# Reshaping a minibinder against a bacterial tetraphosphatase

The target, bis(5'-nucleosyl)-tetraphosphatase (symmetrical) from Eubacteriales: MNVAEACYDLAERFDADKKRCYLAGLLHDIMKEDLPESQRQMTIDSGMAPDPAEIDTPALWHAVAGAAFVRDKLGITDEEILAGIRFHTIGCAKMTKLEKIVYLGDMISAERSYKDVDKFRKICRDDLDKAMSVALIYNIGDVCKKCGYLPRYTFEAYNYYLKYNKNKESL

The starting binder, 68 residues long: MKRDKRRFLIIEAAMEVLLDDDDDDDVDVNYENLFDKFMELAEKHGVDFDPKEDDERIRKRFLRRIRR

Structure prediction before any mutation:
């Protein structure tokens, strides 16, 4: 609910489709508390080209499994909504406005309290593309600190969005 | 159990948005599949959430949407 509200507010601010952004926000983690092995198998069977890093990273399974569940079990075939759910953890290059809004909405929802979250909320409200760069720097840093696998989609997104962060701002 | 309730509540909220007549743009949805899946989950979980929409109100809203 909080993520859906954050997505709605960003959509309103950036003149995006508020209904579709809200729906994507509602649905983004629909599989998160399901059994890990079910999430993993749905990820493998998704047809959504999961990266090897995704298959080996349990924390990433719910995004792919969630998109597959929404497509296959709920009959929601809106490709932008599905992509917003699919990529909300790892990002990708050339995301649509809705896809960026879901990614960022998940990071700035009202319950979030990490250091500098209010500064980041302001960046998100000012510029979605700059916000993506700032978010990817933060998330890649976290992956590296945790010695995690870095998905190919994520580093491609980082390289793509860096040009929108001319001051090289980070959190 | 708790994950089934959470997922059911998420689906219920999504259906309320999709059934809202304020904006009939243009989400690509198979409403018959969505309705069937919602009813399957409601039966499986015994409709034990408060407050709950009754089965007839939900069915009426879906039938209106499907027959558009």
């Amino acid at each position: 609910m909080n993520v859906a509200e954050a997505c709605y507010d960003l959509a309103e601010r950036f003149d995006a489709d508020k209904k579709r952004c809200y729906l994507a926000g509602l649905l983004h983690d629909i599989m998160k508390e399901d059994l890990p092995e079910s999430q993993r198998q749905m990820t493998i069977d998704s047809g959504m080209a999961p990266d090897p890093a995704e298959i080996d990273t349990p924390a990433l399974w719910h995004a792919v499994a969630g998109a597959a569940f929404v497509r296959d079990k709920l009959g929601i075939t809106d490709e932008e909504i599905l992509a917003g759910i699919r990529f909300h953890t790892i990002g990708c290059a050339k995301m649509t406005k809705l896809e960026k809004i879901v990614y960022l909405g998940d990071m700035i929802s009202a319950e979030r309290s990490y250091k500098d979250v209010d500064k980041f909320r302001k960046i998100c409200r000012d510029d979605l593309d700059k916000a993506m760069s700032v978010a990817l720097i933060y998330n890649i840093g976290d992956v590296c600190k945790k010695c995690g696998y870095l998905p190919r989609y994520t580093f491609e997104a980082y390289n793509y969005y860096l040009k929108y962060n001319k001051n090289k701002e980070s959190l | 159990m708790k994950r089934d309730k959470r997922r059911f509540l998420i689906i219920e909220a999504a259906m309320e948005v999709l059934l809202d007549d304020d904006d009939d743009d243009d989400v690509d949805v198979n409403y018959e599949n969505l309705f069937d899946k919602f009813m399957e989950l409601a039966e499986k979980h015994g409709v034990d959430f408060d407050p709950k929409e009754d089965d007839e109100r939900i069915r009426k809203r879906f039938l209106r949407r499907i027959r558009r």

Let's begin with the site. The binder's first helix lay along a hydrophobic stretch of the target formed by Leu23, Leu26, Leu27 and Ile30, with the acidic Asp29, Glu33 and Asp34 at one end. The loop after that helix followed the target from Gly75 to Asp78, and the binder's second helix met target Lys73 and Leu74.

Every structure and effect you will meet here was predicted by a model, and none was checked by experiment. Each variant was compared with its parent, the best design up to that point.

## I10T, N30D and K37T

Together, these replacements were predicted to weaken binding greatly. In the parent, binder Ile10 rested on target Leu26, Leu27 and Ile30, Asn30 made a backbone hydrogen bond to target Gly75, and Lys37 lay against target Lys73 and Leu74. The variant could not be placed reliably, and with three regions altered, we cannot single out a cause.

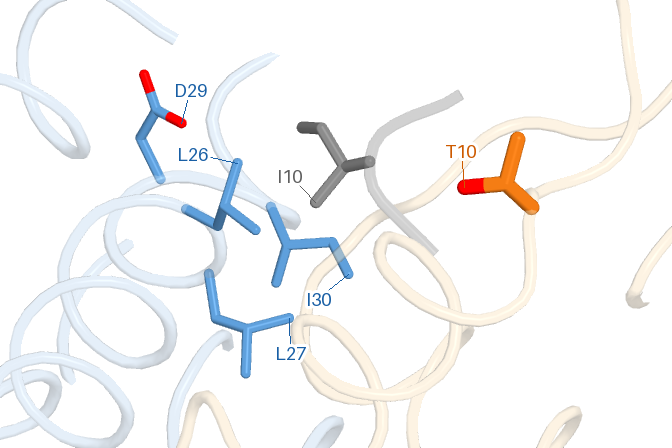
I10T overlaid on the parent's pose near target Leu26, Leu27 and Ile30, with the old side chain gray, the new one orange and target residues blue. Only one of the repeated predictions is pictured each time, with dashes for its possible hydrogen bonds; the text counts only contacts that most of the models share.

## V29L

With V29L, the modelled interaction got weaker. Binder Val29, in the loop, had sat against target Ile76, and leucine gave no dependable pose. Both are hydrophobic, so shape may have mattered: valine is shorter and branches closer to the backbone.

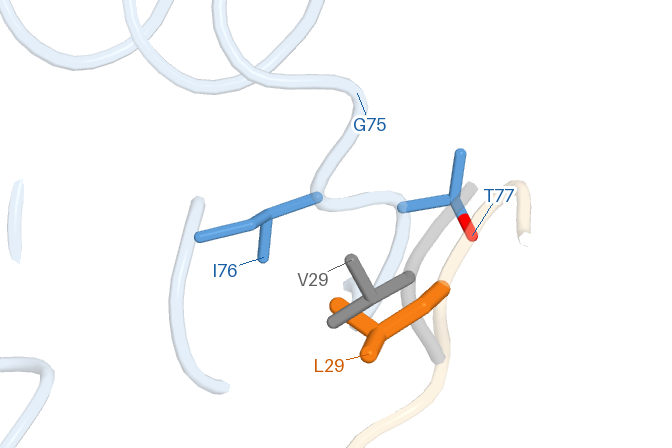
V29L beside target Gly75, Ile76 and Thr77.

## R6Q, R7A and L18T

This variant was predicted to bind far worse. The replacements removed the binder's Arg6 and Arg7, which formed salt bridges to target Asp29 and Asp34 respectively, and Leu18, which touched target Leu23. The first helix thus gave up both charge and hydrophobic surface, and no convincing complex emerged.

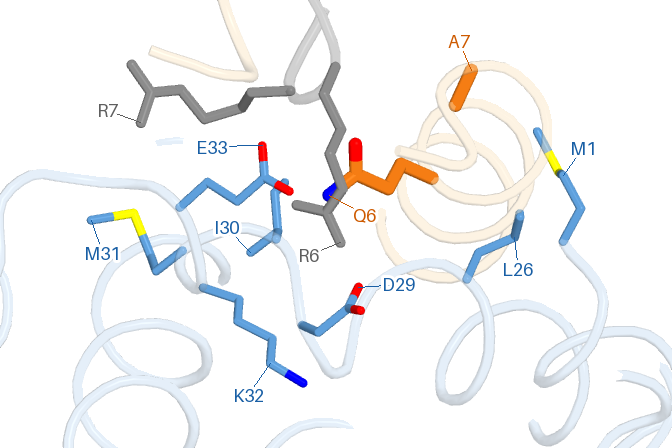
R6Q and R7A overlaid on the parent's pose near target Asp29, Ile30 and Glu33.

## A13L, D23H and K37R

Here the modelled interaction became weaker. Binder Ala13 had faced target Leu26, Asp23 had no lasting partner, and Lys37 had met target Lys73 and Leu74. A leucine at 13 might have crowded the helix contact, but the variant's position was too uncertain to tell.

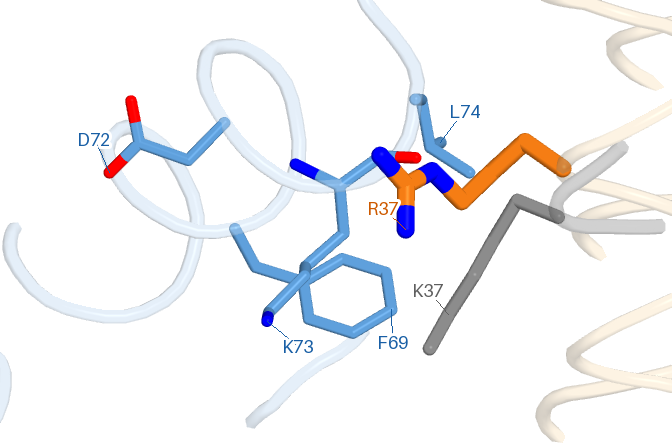
K37R among target Phe69, Lys73 and Leu74.

## R6Q

On its own, R6Q left predicted binding about the same. Binder Arg6 had made a salt bridge and a backbone hydrogen bond to target Asp29, whereas glutamine only grazed target Glu33. So an attractive-looking salt bridge proved dispensable, which suggests that the earlier triple's loss involved R7A, L18T or the combination.

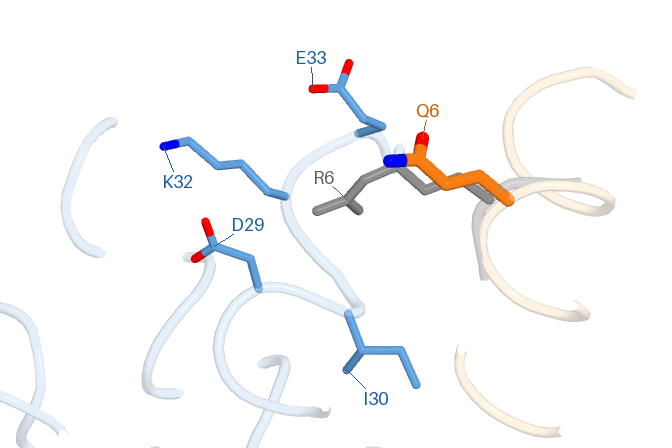
R6Q near target Asp29 and Glu33.

## L34Q

L34Q was predicted to weaken binding. From the binder's second helix, Leu34 had leaned on target Leu74, and with glutamine the pose became uncertain. A polar amide was probably a poor partner for that leucine.

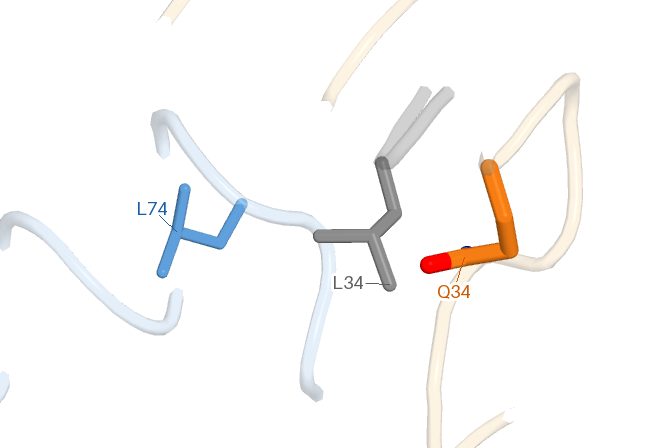
L34Q overlaid on the parent's pose beside target Leu74.

## R7K

With R7K, the modelled interaction got stronger, and this variant became the parent. Binder Lys7 did just what arginine had done, lying against target Ile30 and Phe69 and forming a salt bridge with Asp34. Its slimmer tip may have fitted better, but the contacts themselves did not explain the gain.

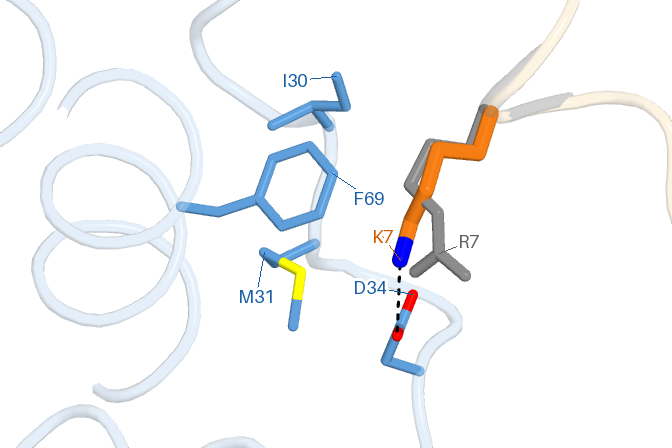
R7K with target Ile30, Asp34 and Phe69.

## K7S, L18Y and D20E

These replacements were predicted to weaken binding sharply, and left no trustworthy pose. Serine lacked the reach and charge that binder Lys7 had offered target Asp34. Tyrosine added bulk where Leu18 had met target Leu23 and Ile76, while Asp20 had merely brushed target Lys19. The first two seem likelier causes, though neither was isolated.

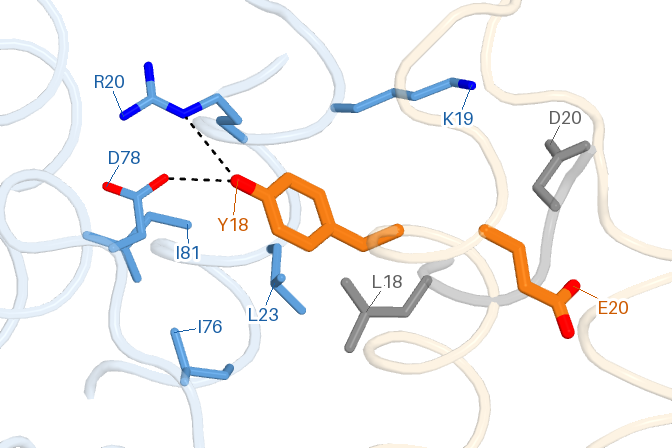
L18Y and D20E near target Lys19, Leu23 and Ile76.

## I10T

I10T alone was predicted to bind far worse. In this parent, binder Ile10 nestled against target Leu27 and Ile30, and with threonine the model found no reliable arrangement. Notice that threonine keeps the branching but is smaller and carries a hydroxyl. We can infer that this spot needed a well-fitting nonpolar side chain.

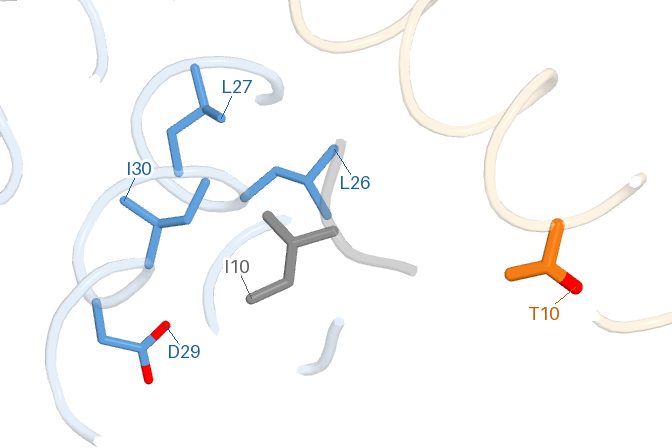
I10T overlaid on the parent's pose near target Leu26, Leu27 and Ile30.

## L18I, V29S and N30P

The modelled interaction got much weaker with this set, and the binder shifted. Its Ile18 kept target Leu23 but lost Ile76, and Ser29 lost Ile76 too. Pro30 bonded through its backbone to target Thr77, where Asn30 had bonded to Gly75, and binder Asp28 lost its hydrogen bonds to Thr77. The loop seemed to have slipped out of register, and new contacts from binder Tyr31 did not compensate.

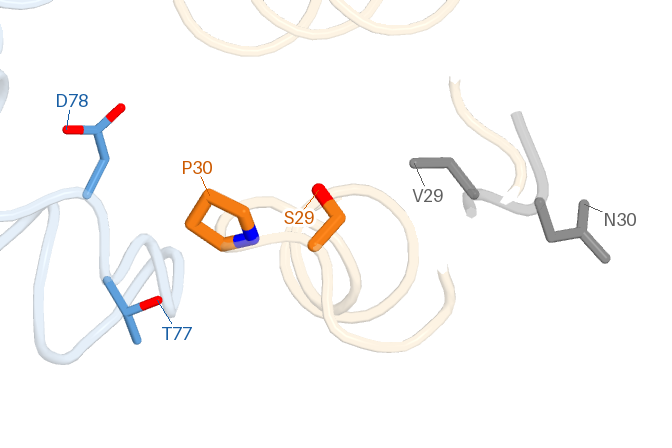
N30P and V29S near target Thr77 and Asp78, with the old binder overlaid on the new pose.

## K52M

K52M made essentially no difference to predicted binding. Neither lysine nor methionine at this position in the binder's third helix kept contact with the target. Binder Arg6 gained a hydrogen bond to the backbone of target Ile30, without evident benefit, and the parent was retained.

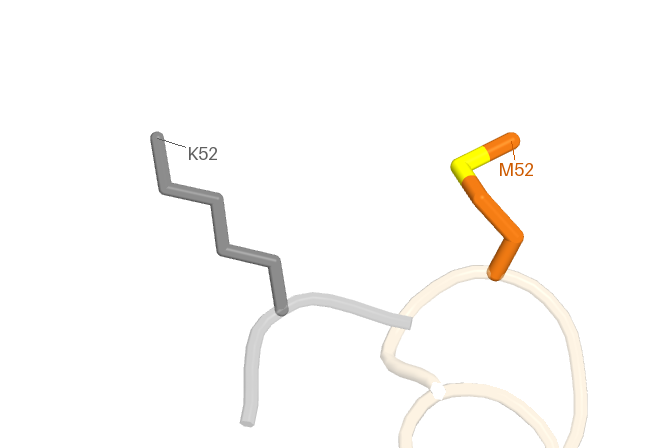
K52M, with the old binder overlaid on the new pose and no target residue near enough to draw.

## A14S

A14S was predicted to weaken binding greatly. Binder Ala14 had only lightly touched target Leu23, Leu26 and Leu27, yet serine left the pose unresolved. Why should one oxygen matter so much? Plausibly it sat among those leucines with no hydrogen-bond partner, and serine also favors helices less than alanine does.

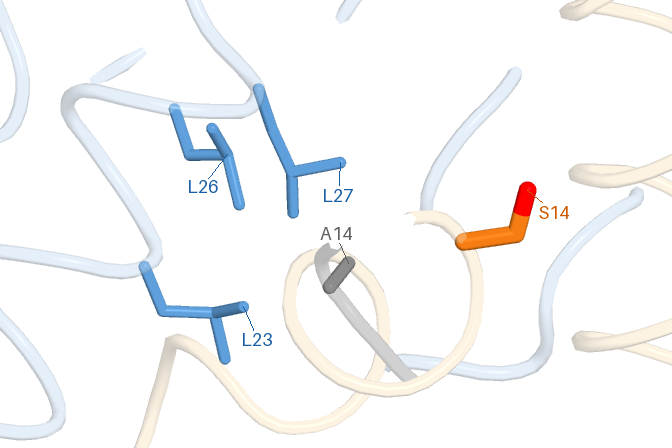
A14S overlaid on the parent's pose facing target Leu23, Leu26 and Leu27.

## K7R, V29P and N30Q

This variant was predicted to bind much worse. Binder Arg7 kept lysine's contacts, though it undid an earlier gain. Pro29 no longer met target Ile76, and Gln30 moved from target Gly75 to Ile76 and Thr77. The pose shifted, and binder Asp28 lost its backbone hydrogen bonds to target Thr77 and Asp78. Disturbed loop pairing was again a likely contributor.

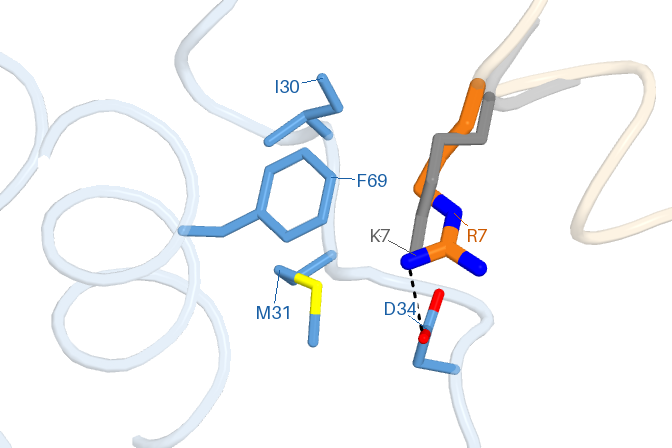
K7R with target Ile30, Asp34 and Phe69.

## R6T, V27M and N33D

With these replacements, the modelled interaction weakened. Binder Thr6 gave up arginine's salt bridges to target Asp29 and Glu33. Met27 kept valine's contacts with target Arg20 and Leu23, lost Asp78, and reached Lys19 and Ile81. Asp33, like asparagine, only skimmed target Lys73 to Gly75. Since Arg6 had been dispensable before, the other two deserve suspicion, but their effects could not be separated.

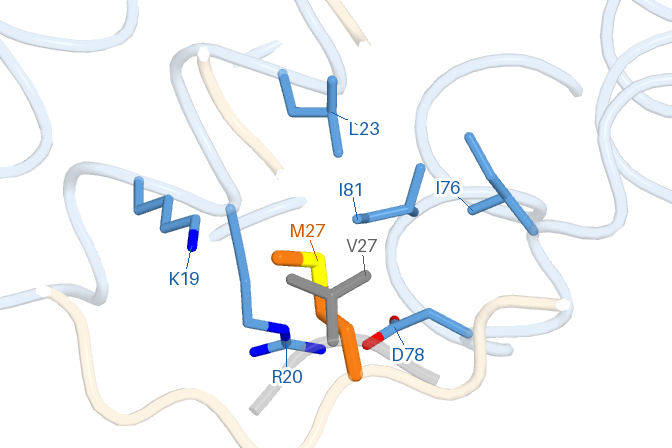
V27M among target Lys19, Arg20, Leu23, Asp78 and Ile81.

## D25S, D55G and I66A

This trio was predicted to strengthen binding, and all three replacements passed into the new parent. Binder Asp25 had scarcely reached target Lys19, whereas Ser25 lay against it and hydrogen-bonded to target Asp17. Exchanging a negative charge for a hydroxyl near an aspartate makes chemical sense. Binder Arg6 also gained a hydrogen bond to target Ile30. Positions 55 and 66 stayed clear of the target, but could have acted indirectly, so serine cannot take sole credit.

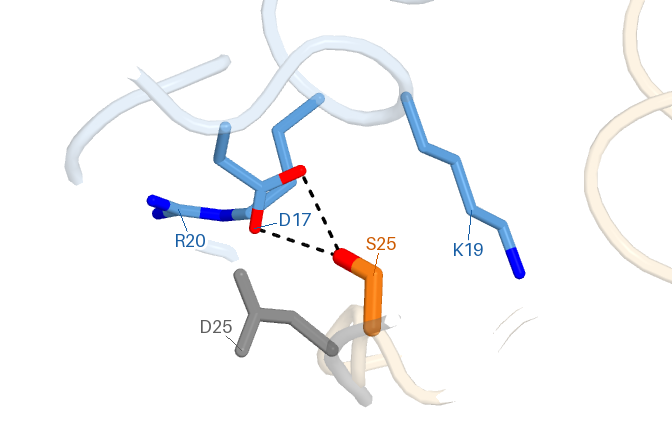
D25S near target Asp17, Lys19 and Arg20.

## I10T, D28P and K37T

The modelled interaction became far weaker here, with no settled pose. I10T had already been damaging alone and might have sufficed. In addition, proline removed the backbone NH of binder Asp28, a residue that had paired with target Thr77 and Asp78, and threonine shortened the side chain at 37, where lysine had reached target Phe69 and Leu74.

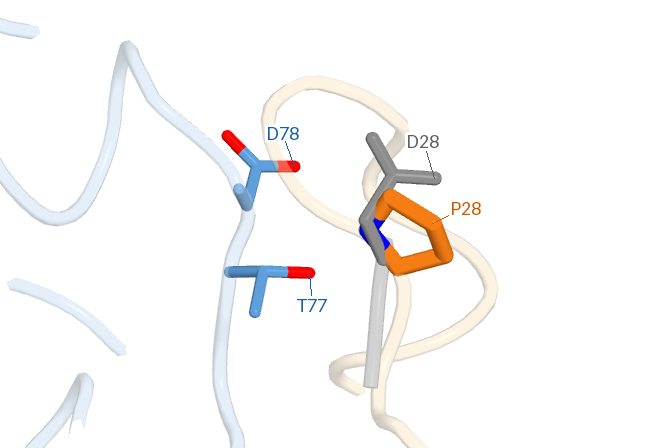
D28P overlaid on the parent's pose beside target Thr77 and Asp78.

## R3Y, I10Y and L18R

These replacements were predicted to weaken binding severely. Binder Arg3 had touched target Asp34 and Leu35, Ile10 had met Leu27 and Ile30, and Leu18 had met Leu23. The variant had no credible placement. A bulky ring at 10 and a charge at 18 could each have upset the hydrophobic face.

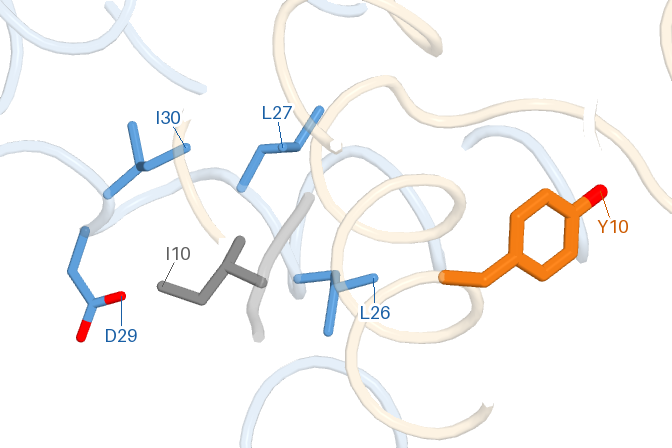
I10Y overlaid on the parent's pose near target Leu26, Leu27 and Ile30.

## R6Y, K7E and A14K

Predicted binding was far worse for this variant, whose pose was also uncertain. Tyrosine removed binder Arg6's salt bridges to target Asp29 and Glu33. Glu7 put a negative charge where lysine had paired with target Asp34, and Lys14 brought a long, charged chain to alanine's place by the target leucines. Repulsion and crowding may both have contributed.

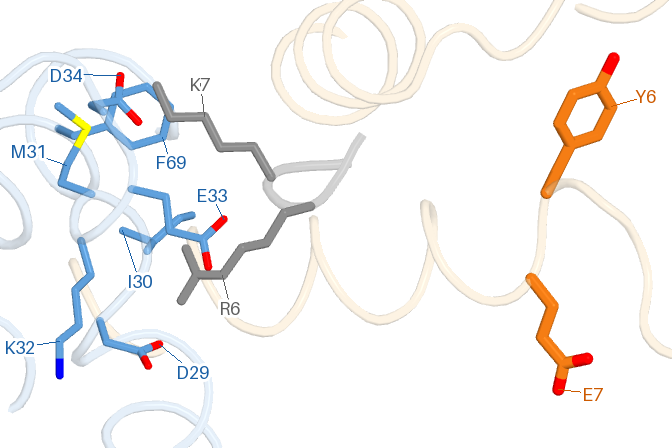
R6Y and K7E overlaid on the parent's pose near target Asp29, Glu33, Asp34 and Phe69.

## R3S, V17I and N33K

With this set, the modelled interaction got stronger, and all three replacements were kept. Binder Ser3 touched target Glu33 and Asp34 in place of Asp34 and Leu35. Ile17 retained valine's contacts with target Lys19 and Tyr22 but lost Leu23. Where Asn33 had made only glancing contact, Lys33 lay along target Lys73 to Gly75 and hydrogen-bonded to the backbone of Asp72. Binder Ile10 and Leu18 also regained target Leu26 and Ile76, respectively. Lysine's reach is an appealing explanation, although it was never tried alone.

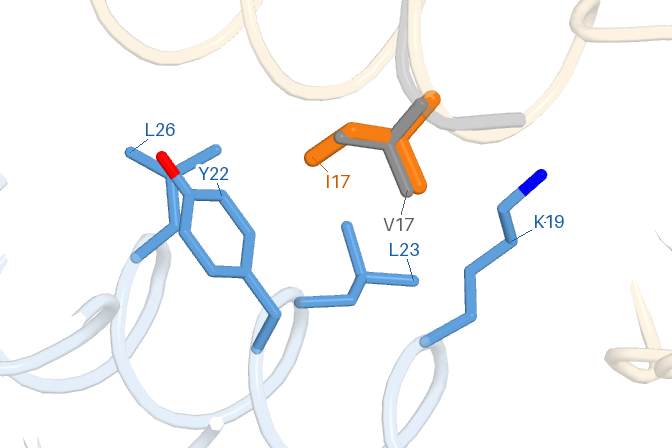
V17I beside target Lys19, Tyr22, Leu23 and Leu26.

## The resulting design

That variant was the best overall. It carried R3S, R7K, V17I, D25S, N33K, D55G and I66A, had a confidently modelled interface, and was predicted to bind far better than the starting design.

Its sequence: MKSDKRKFLIIEAAMEILLDDDDDSDVDVNYEKLFDKFMELAEKHGVDFDPKEDGERIRKRFLRRARR

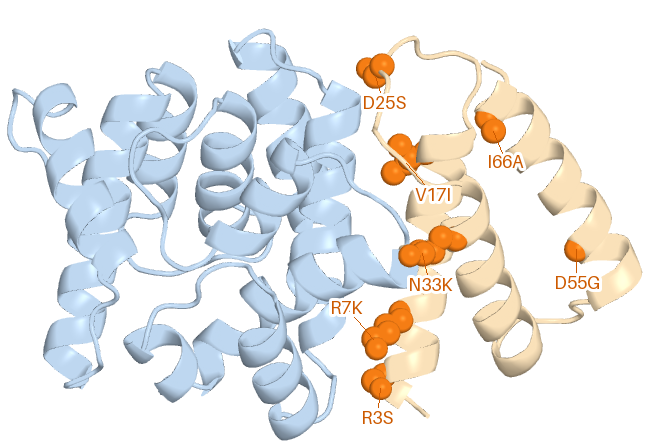
The final complex, with the target pale blue, the binder pale orange and side chains that differ from the start as orange spheres.

## What this target wants from a binder

So what should you take away? The predictions favored a snug, nonpolar helix face against target Leu23, Leu26, Leu27 and Ile30. The firmest evidence was for binder Ile10 and Ala14, where even small polar substitutes were very costly. Ile11, Ala13, Ile17 and Leu18 completed that face, and Leu34 supplied a hydrophobic partner for target Leu74.

At the acidic end, the predictions preferred lysine to arginine at binder position 7, beside target Asp34 and Phe69, while position 6 tolerated glutamine. In the loop, they favored keeping the backbone of binder residues 28 to 30 paired with target Gly75, Thr77 and Asp78, with a compact valine at 29 against Ile76. Binder Ser25 near target Asp17 and Lys33 near target Asp72 looked useful, though only as members of groups.

Finally, the predictions argued against polar groups at binder positions 10, 14 and 34 and against leucine at 29. Less directly, they discouraged bulky or charged additions to the hydrophobic face, an acid at 7, and proline in the paired loop.